# Side-chain replacements in an antibody against a helix-turn-helix regulator

How can an antibody cover exposed hydrophobic side chains while satisfying the charged and polar groups beside them? That is the problem posed by this site on a helix-turn-helix transcriptional regulator from Vibrionaceae. The structures and binding effects described here are computed estimates that experiments would have to confirm.

Target sequence, possibly a single domain: MMNTVGKKIEKLRNNAKLTKEALAKKIRVSPGAISKWELEISKPKAESAQKLAEYFKVTLSSLMTDGSNLKTQPQMVSIPYFKYISAAAGSG

Starting antibody Fv: VH: QVQLVQSGAEVKKPGASVKVSCKAFGYIGTSHQIHWVRQAPGQGLEWVGWINPKKGLDKYAQKFQGRVTMTRDTSISTAYMELSRLRSDDTAVYYCARAMQSGDIHYDDVWGQGTMVTVSS VL: DIQMTQSPSSVSASVGDRVTIACRASQDILNNLNWYQQRPGKAPQLLIYAADSLQSGVPSRFSGSGSGTDFTLTINSLQPEDFATYYCQQMYNDNVTFGGGTKLEIK

Co-folded model of the target and the binder:
């Protein structure tokens, strides 16, 4: 059984416990489009594919390539260390 | 040259069934969804449902669920809509239409000529 | 279901006039709004898809605008063949709905 784009979208959405309408609202696409993607009637176009990849934090290529496994995007970590370092150092 | 040709008018009694055909010309008739839309005399357009001929998938408007069946014969590029347990308020012209896609937007770009279904005692 | 409300329900106009027809969705449908023309006794024909994209073969005097909930079809310099009924349609969700129609009549 091939891990199609539609199957990956459905799995991501279900794992997030989102209805099609809830996902559609969060990423500003139509629930009708999500339905057609998950039924494998169509594939997301570039803008919507990017919105999906960003929302679910997966790479665009791993989402959009039939048969490929999802791959997580690298995460940028926000570091509040300047506040702690300044307070702890106190000496500058 | 893209064309949808529908079967001829039908006169039915209440309680009967009707099956309308929609034959595609000028494109691969399994490559697009077919929507069914009806229009009662003097009234607006009402969506009945769609069928994806390639996948054999269908979806119906809630008011028709349990009374409508959409099928296809891919060998002759033909979609069908069957409506059962007919009543007088099913009297309408029934249209088929080809759904197209641009981006993630869908629309009905080519329509059949319509099939009048009259339900009367 | 998403309700599509067209206004006006009918309009009288003369050849050469500019006519606008409004369509309001009961919720945000982004740009998932299509416009169709239906001449008496004929099947509907697509005019505009995705709110503002002109279908191939449709005269440039037709234009569409709007997004979200409020949409407009405009006909510049009305021609005799434009006297017809116009329908908006949403395909935002799985339950396709049409507006009630706007009948454009010759004055």

Antibody residues carry H: for the heavy chain or L: for the light chain, and target residues have no prefix. Numbering is sequential along each chain.

At the start, CDR-H2 meets L39, E40 and I41, while CDR-H3 reaches K36, W37, K45 and S48. The light chain lies along the stretch from R28 to S35. Each variant is built on and compared with the baseline, the best design so far, and its replacements carry forward only if it ranks higher.

## H:Q33I

H:Q33I ranks higher than the starting design and becomes the baseline. The glutamine in CDR-H1 only grazes K36 and I41, whereas isoleucine packs against both. A branched hydrocarbon probably suits I41 and the nonpolar stem of the lysine better than an amide does.

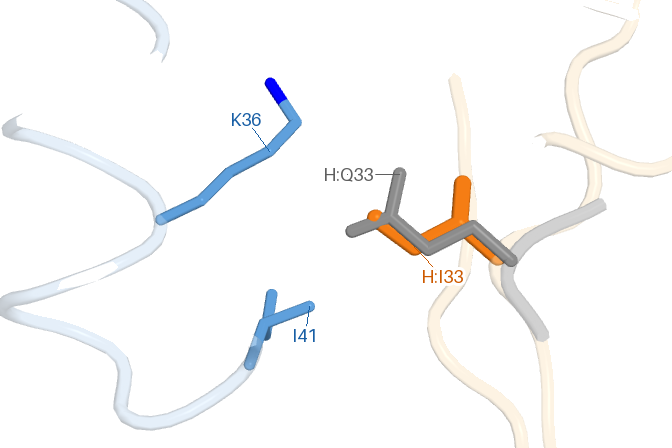
H:Q33I beside K36 and I41, with the old side chain gray, the new one orange and target residues blue. The close-ups each come from a single predicted structure, whose polar contacts are dashed; some don't hold up in repeat predictions, and the text doesn't count them.

## H:N52F

H:N52F, in CDR-H2, is superior by the score and is kept. Both side chains rest against I41, but the phenyl ring plausibly buries more of this hydrophobic loop residue. Nearby, H:L57 now reaches I41, and H:K55 trades its packing against E40 for a hydrogen bond to the L39 backbone.

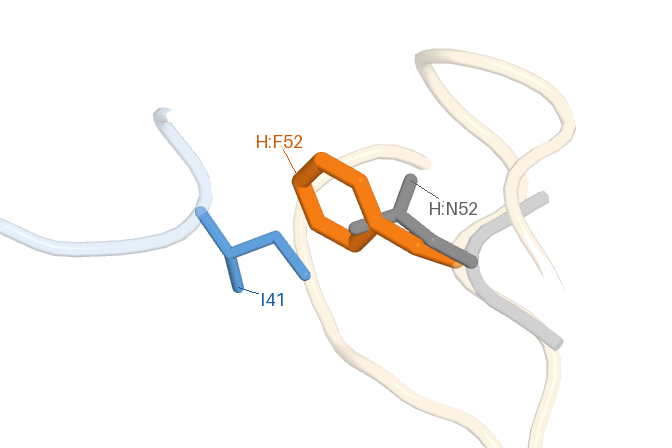
H:N52F with target residue I41.

## H:H106D

With H:H106D the ranking hardly moves, so histidine stays. Aspartate preserves this CDR-H3 position's packing against K36 and adds a salt bridge to it. The cost of stripping water from the charges may cancel their attraction.

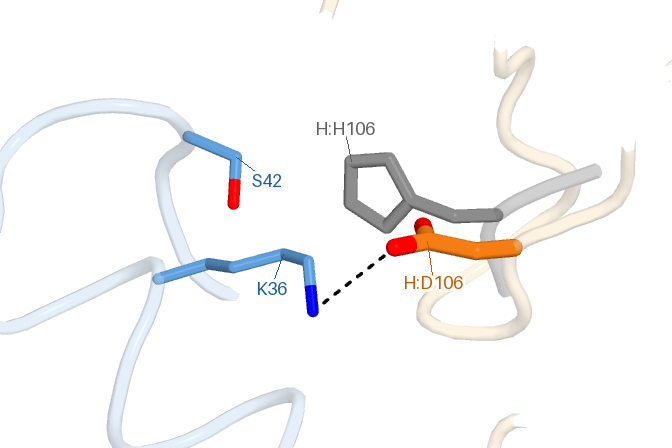
H:H106D near K36 and S42.

## H:K55H, H:D104F, L:L30S and L:D94S

Together, H:K55H, H:D104F, L:L30S and L:D94S rank far lower and are dropped. In the baseline, H:K55 pairs with E40, H:D104 hydrogen-bonds to S48 and the K45 backbone, L:L30 lies against R28 and V29, and L:D94 hydrogen-bonds to S35. The variant cannot be placed reliably on the target, so its contacts are unknown, and this comparison singles out no replacement.

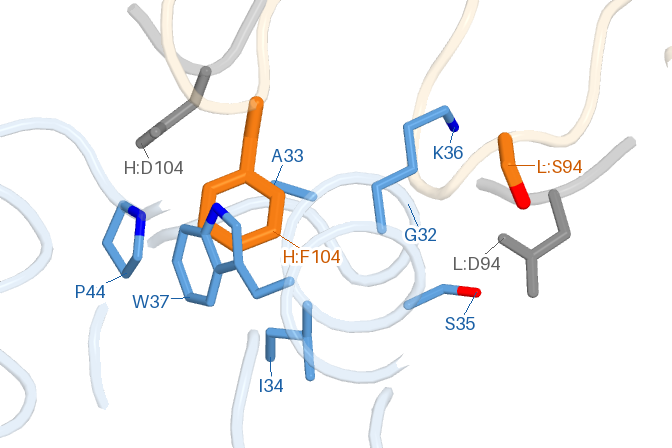
H:D104F and L:D94S overlaid on the baseline pose, near S35, K36, W37 and P44.

## H:Q101H

H:Q101H ranks about level with the baseline and is set aside. Histidine in CDR-H3 settles against S42, which glutamine only brushes, but H:W50 and H:L57 lose their packing against I41. These changes may offset each other.

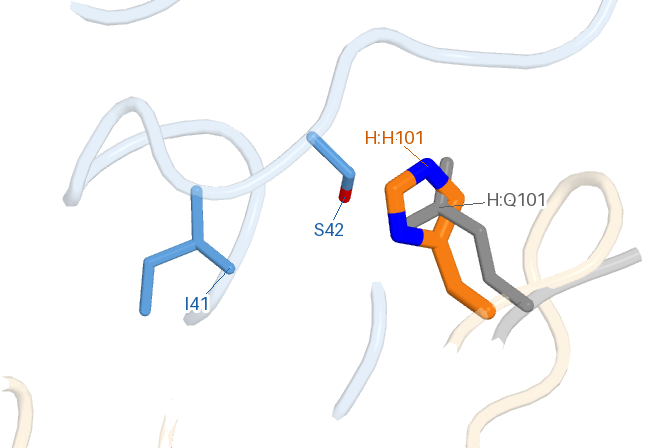
H:Q101H alongside I41 and S42.

## H:D104L

H:D104L is far inferior by the score, so aspartate remains. This CDR-H3 residue lies against W37 and K45 while hydrogen-bonding to S48 and the K45 backbone. No dependable pose emerges with leucine. Its side chain branches similarly but cannot accept hydrogen bonds, which suggests that polar chemistry matters here. Losing this aspartate could also account for the fall of the variant containing H:D104F.

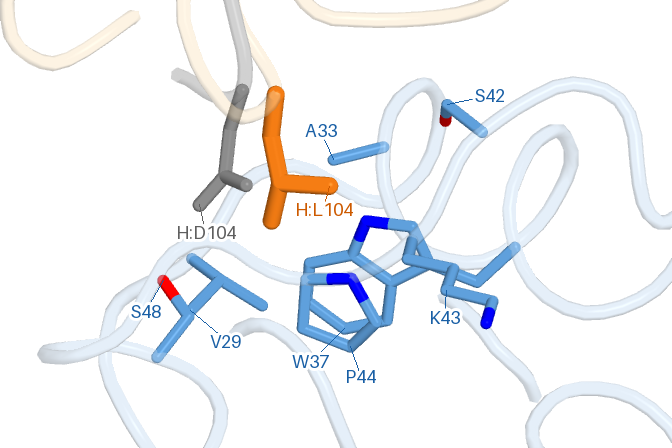
H:D104L overlaid on the baseline pose, with W37, P44 and S48 among its neighbours.

## H:K55L, H:Q101D, H:S102I and L:N95P

Combining H:K55L, H:Q101D, H:S102I and L:N95P leaves the rank essentially unchanged, and none is kept. H:L55 gives up the E40 salt bridge and the L39 backbone bond. H:D101 gains packing against K36 and H:I102 against K45, while position L:95 still makes no lasting contact.

Elsewhere in CDR-H3, H:D104 exchanges contacts with W37 and K45 for contacts with V29 and the S30 backbone, and the H:G103 backbone hydrogen-bonds to W37. Gains and losses appear to balance.

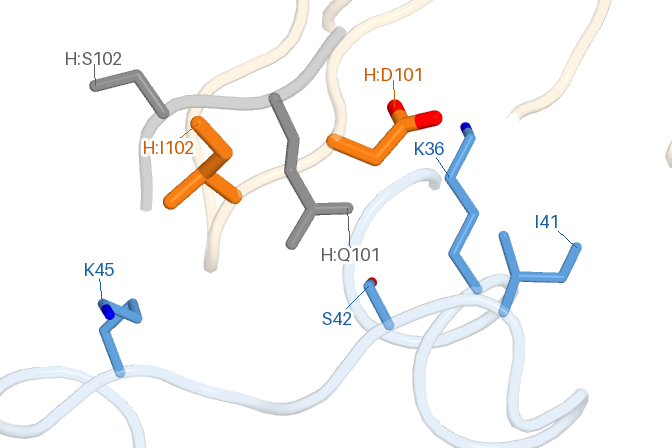
H:Q101D and H:S102I with K36, I41, S42 and K45.

## H:L57I, H:A99E, H:Q101D and H:H106Y

The variant carrying H:L57I, H:A99E, H:Q101D and H:H106Y ranks higher and becomes the baseline. H:E99 forms a salt bridge with K36, where alanine has no stable contact, and H:D101 forms one with K45. H:Y106 lies against A33 as well as K36, and H:I57 keeps leucine's contacts with L39 and I41.

Matching the target's lysines with carboxylates is a plausible source of the gain, but the replacements arrive together and none can be credited alone. Notice that H:D101 has a different partner in the preceding variant: a side chain's role depends on its surroundings.

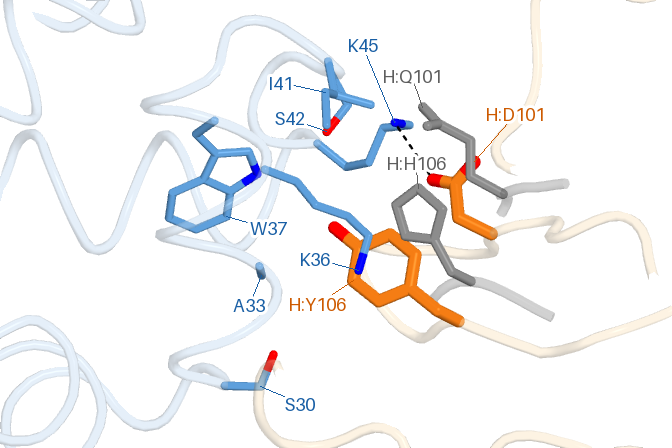
H:H106Y and H:Q101D amid target residues including A33, K36 and K45.

## H:Y106F

H:Y106F makes little difference to the rank, and tyrosine stays. Phenylalanine covers A33 and K36 just as tyrosine does, so the hydroxyl seems dispensable.

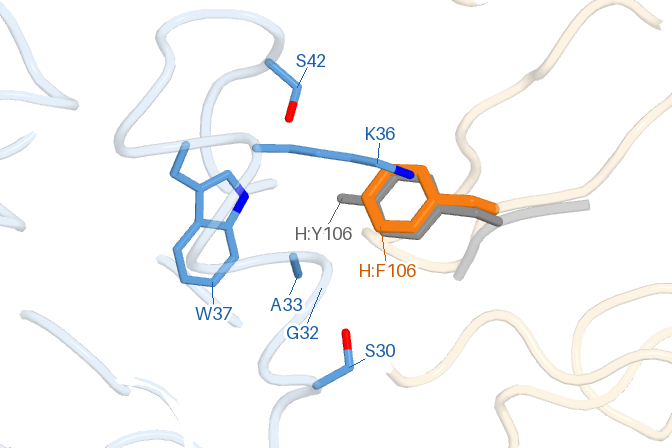
H:Y106F near A33, K36 and W37.

## L:L30I

L:L30I roughly ties with the baseline, which keeps leucine. Either isomer in CDR-L1 rests on R28 and V29, suggesting that this target loop is indifferent to where the side chain branches.

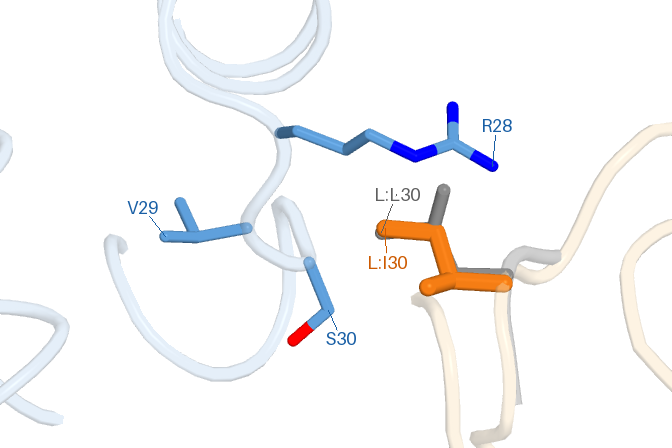
L:L30I beside R28, V29 and S30.

## L:D94I

The rank holds about steady with L:D94I, which is not retained. In CDR-L3, a hydrogen bond to S35 gives way to glancing contacts with G32, S35 and L39. Compare H:D104L: an aspartate's hydrogen bonding does not by itself reveal how costly a hydrophobic replacement will be.

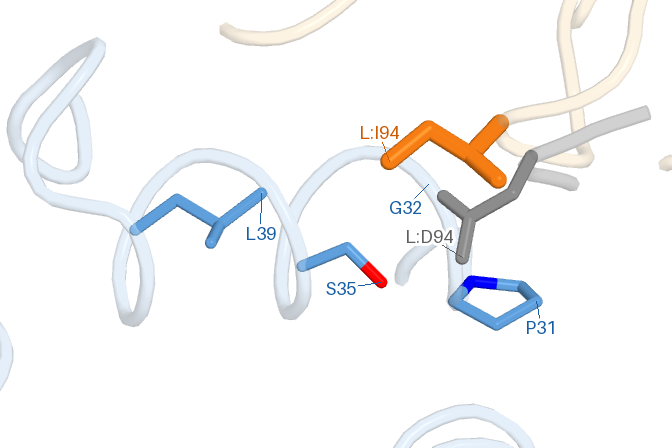
L:D94I with P31, G32, S35 and L39.

## H:F52N, H:E99R, L:L30D and L:N93Y

By the score, the combination of H:F52N, H:E99R, L:L30D and L:N93Y is far inferior, and it is discarded. It removes the favorable ring at I41 and turns the acidic partner of K36 into a positive charge. It also puts a carboxylate where leucine meets R28 and V29, and enlarges a residue that skims P31 and G32. Lost packing and charge repulsion are reasonable suspects, but there is no trustworthy pose to check them against.

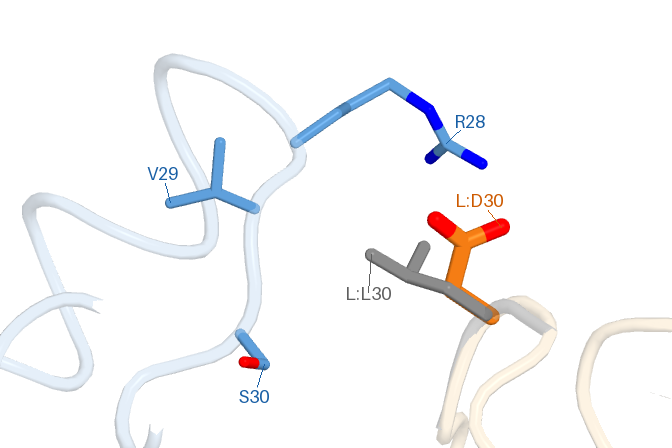
L:L30D overlaid on the baseline pose beside R28, V29 and S30.

## L:Y92F

L:Y92F ranks on a par with the baseline, so tyrosine remains. Both rings lie against S30 and P31. The hydrogen bond from this CDR-L3 residue to G32 joins backbone to backbone and survives removal of the hydroxyl.

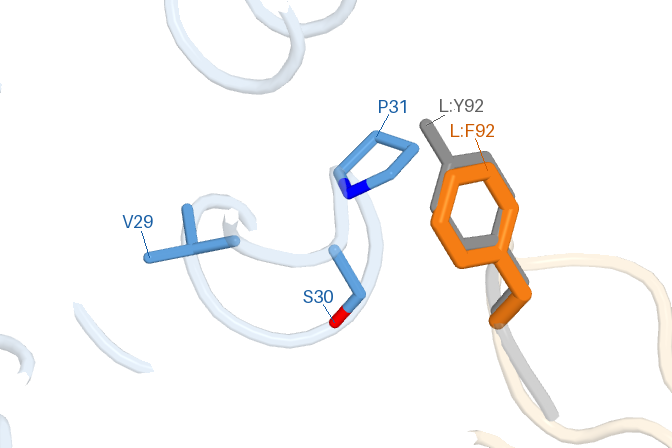
L:Y92F next to V29, S30 and P31.

## L:D28Y

L:D28Y brings no clear change in rank and is left out. The CDR-L1 aspartate, paired with R28 in the starting design, makes only marginal contact with it in this baseline. Tyrosine hydrogen-bonds to R28, but the contacts do not explain why that yields no gain.

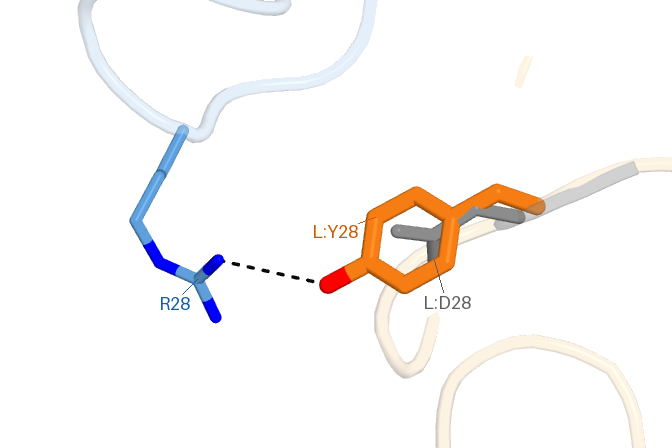
L:D28Y with target residue R28.

## H:F52W, H:D104W, H:Y106W and L:Y92L

H:F52W, H:D104W, H:Y106W and L:Y92L together rank far lower, and the baseline stands. Bulky indoles replace the rings facing I41, A33 and K36, along with the aspartate bonded to W37, S48 and the K45 backbone. Leucine replaces the ring over S30 and P31. The resulting pose is too uncertain to interpret. Given H:D104L, losing the aspartate may be explanation enough, though crowding could contribute.

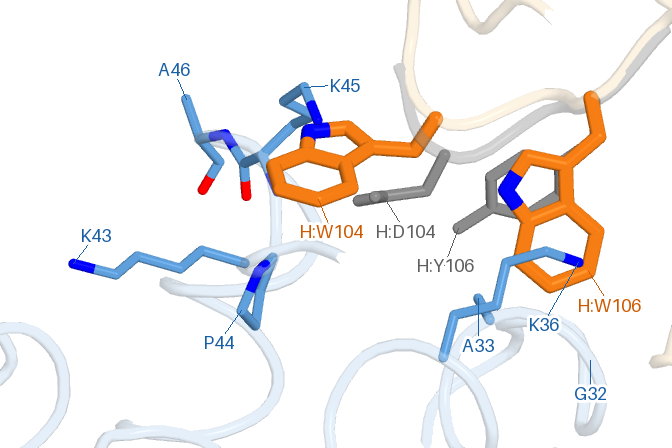
H:D104W and H:Y106W overlaid on the baseline pose, near A33, K36, P44 and K45.

## H:Y106G

H:Y106G ranks about the same as the baseline and is not adopted. Glycine loses the packing against A33 and K36 without forming any steady contact of its own. The ring therefore seems to add little to predicted binding, which points to the other replacements made alongside H:H106Y as the likelier source of that variant's gain.

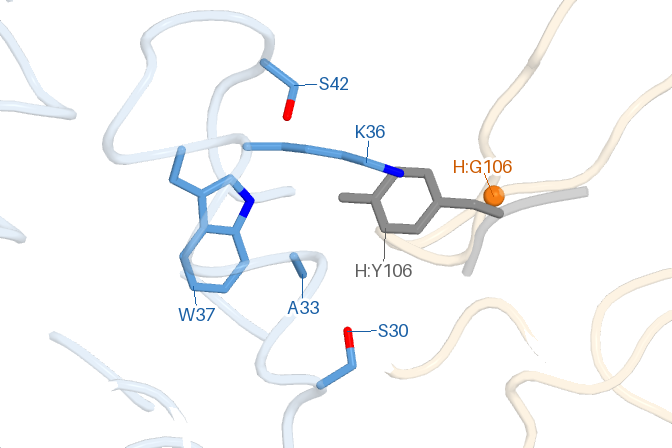
H:Y106G near A33, K36 and W37.

## The final design and what the target wants

The best design carries H:Q33I, H:N52F, H:L57I, H:A99E, H:Q101D and H:H106Y, with the light chain unchanged. It ranks far higher than the start, and its interface is predicted with confidence.

Final sequence: VH: QVQLVQSGAEVKKPGASVKVSCKAFGYIGTSHIIHWVRQAPGQGLEWVGWIFPKKGIDKYAQKFQGRVTMTRDTSISTAYMELSRLRSDDTAVYYCAREMDSGDIYYDDVWGQGTMVTVSS VL: DIQMTQSPSSVSASVGDRVTIACRASQDILNNLNWYQQRPGKAPQLLIYAADSLQSGVPSRFSGSGSGTDFTLTINSLQPEDFATYYCQQMYNDNVTFGGGTKLEIK

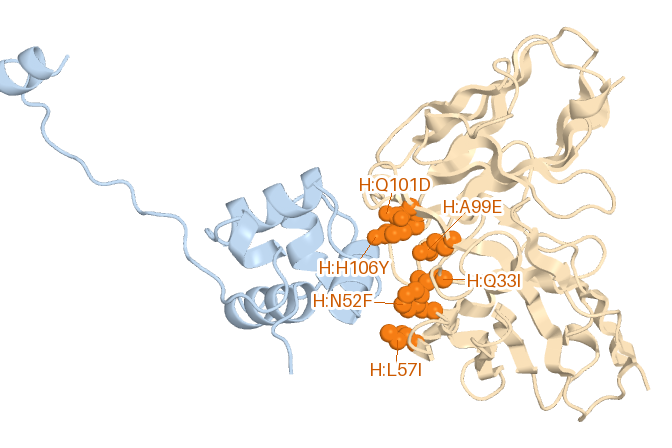
The final complex, with the target pale blue, the antibody pale orange and side chains that differ from the start as orange spheres.

The predictions favor hydrophobic cover around I41, with a branched aliphatic side chain at H:33 and a phenyl ring at H:52, accompanied by H:W50 and H:I57. They strongly favor keeping aspartate at H:104, where it hydrogen-bonds to W37, S48 and the K45 backbone. Acids at H:99 and H:101, facing K36 and K45, belong to the favored combination, although their separate contributions are unresolved. H:K55 completes the charge pattern at E40.

The light chain supplies an aliphatic residue at L:30 and a ring at L:92, each tolerating a close relative. Positions H:106, L:28 and L:94 accept larger changes with little effect on rank.

The predictions argue against hydrophobic replacements at H:104 and, less certainly, against a positive charge opposite K36. They also caution against judging a replacement by its new contacts alone, since an added salt bridge or hydrogen bond can leave predicted binding unchanged.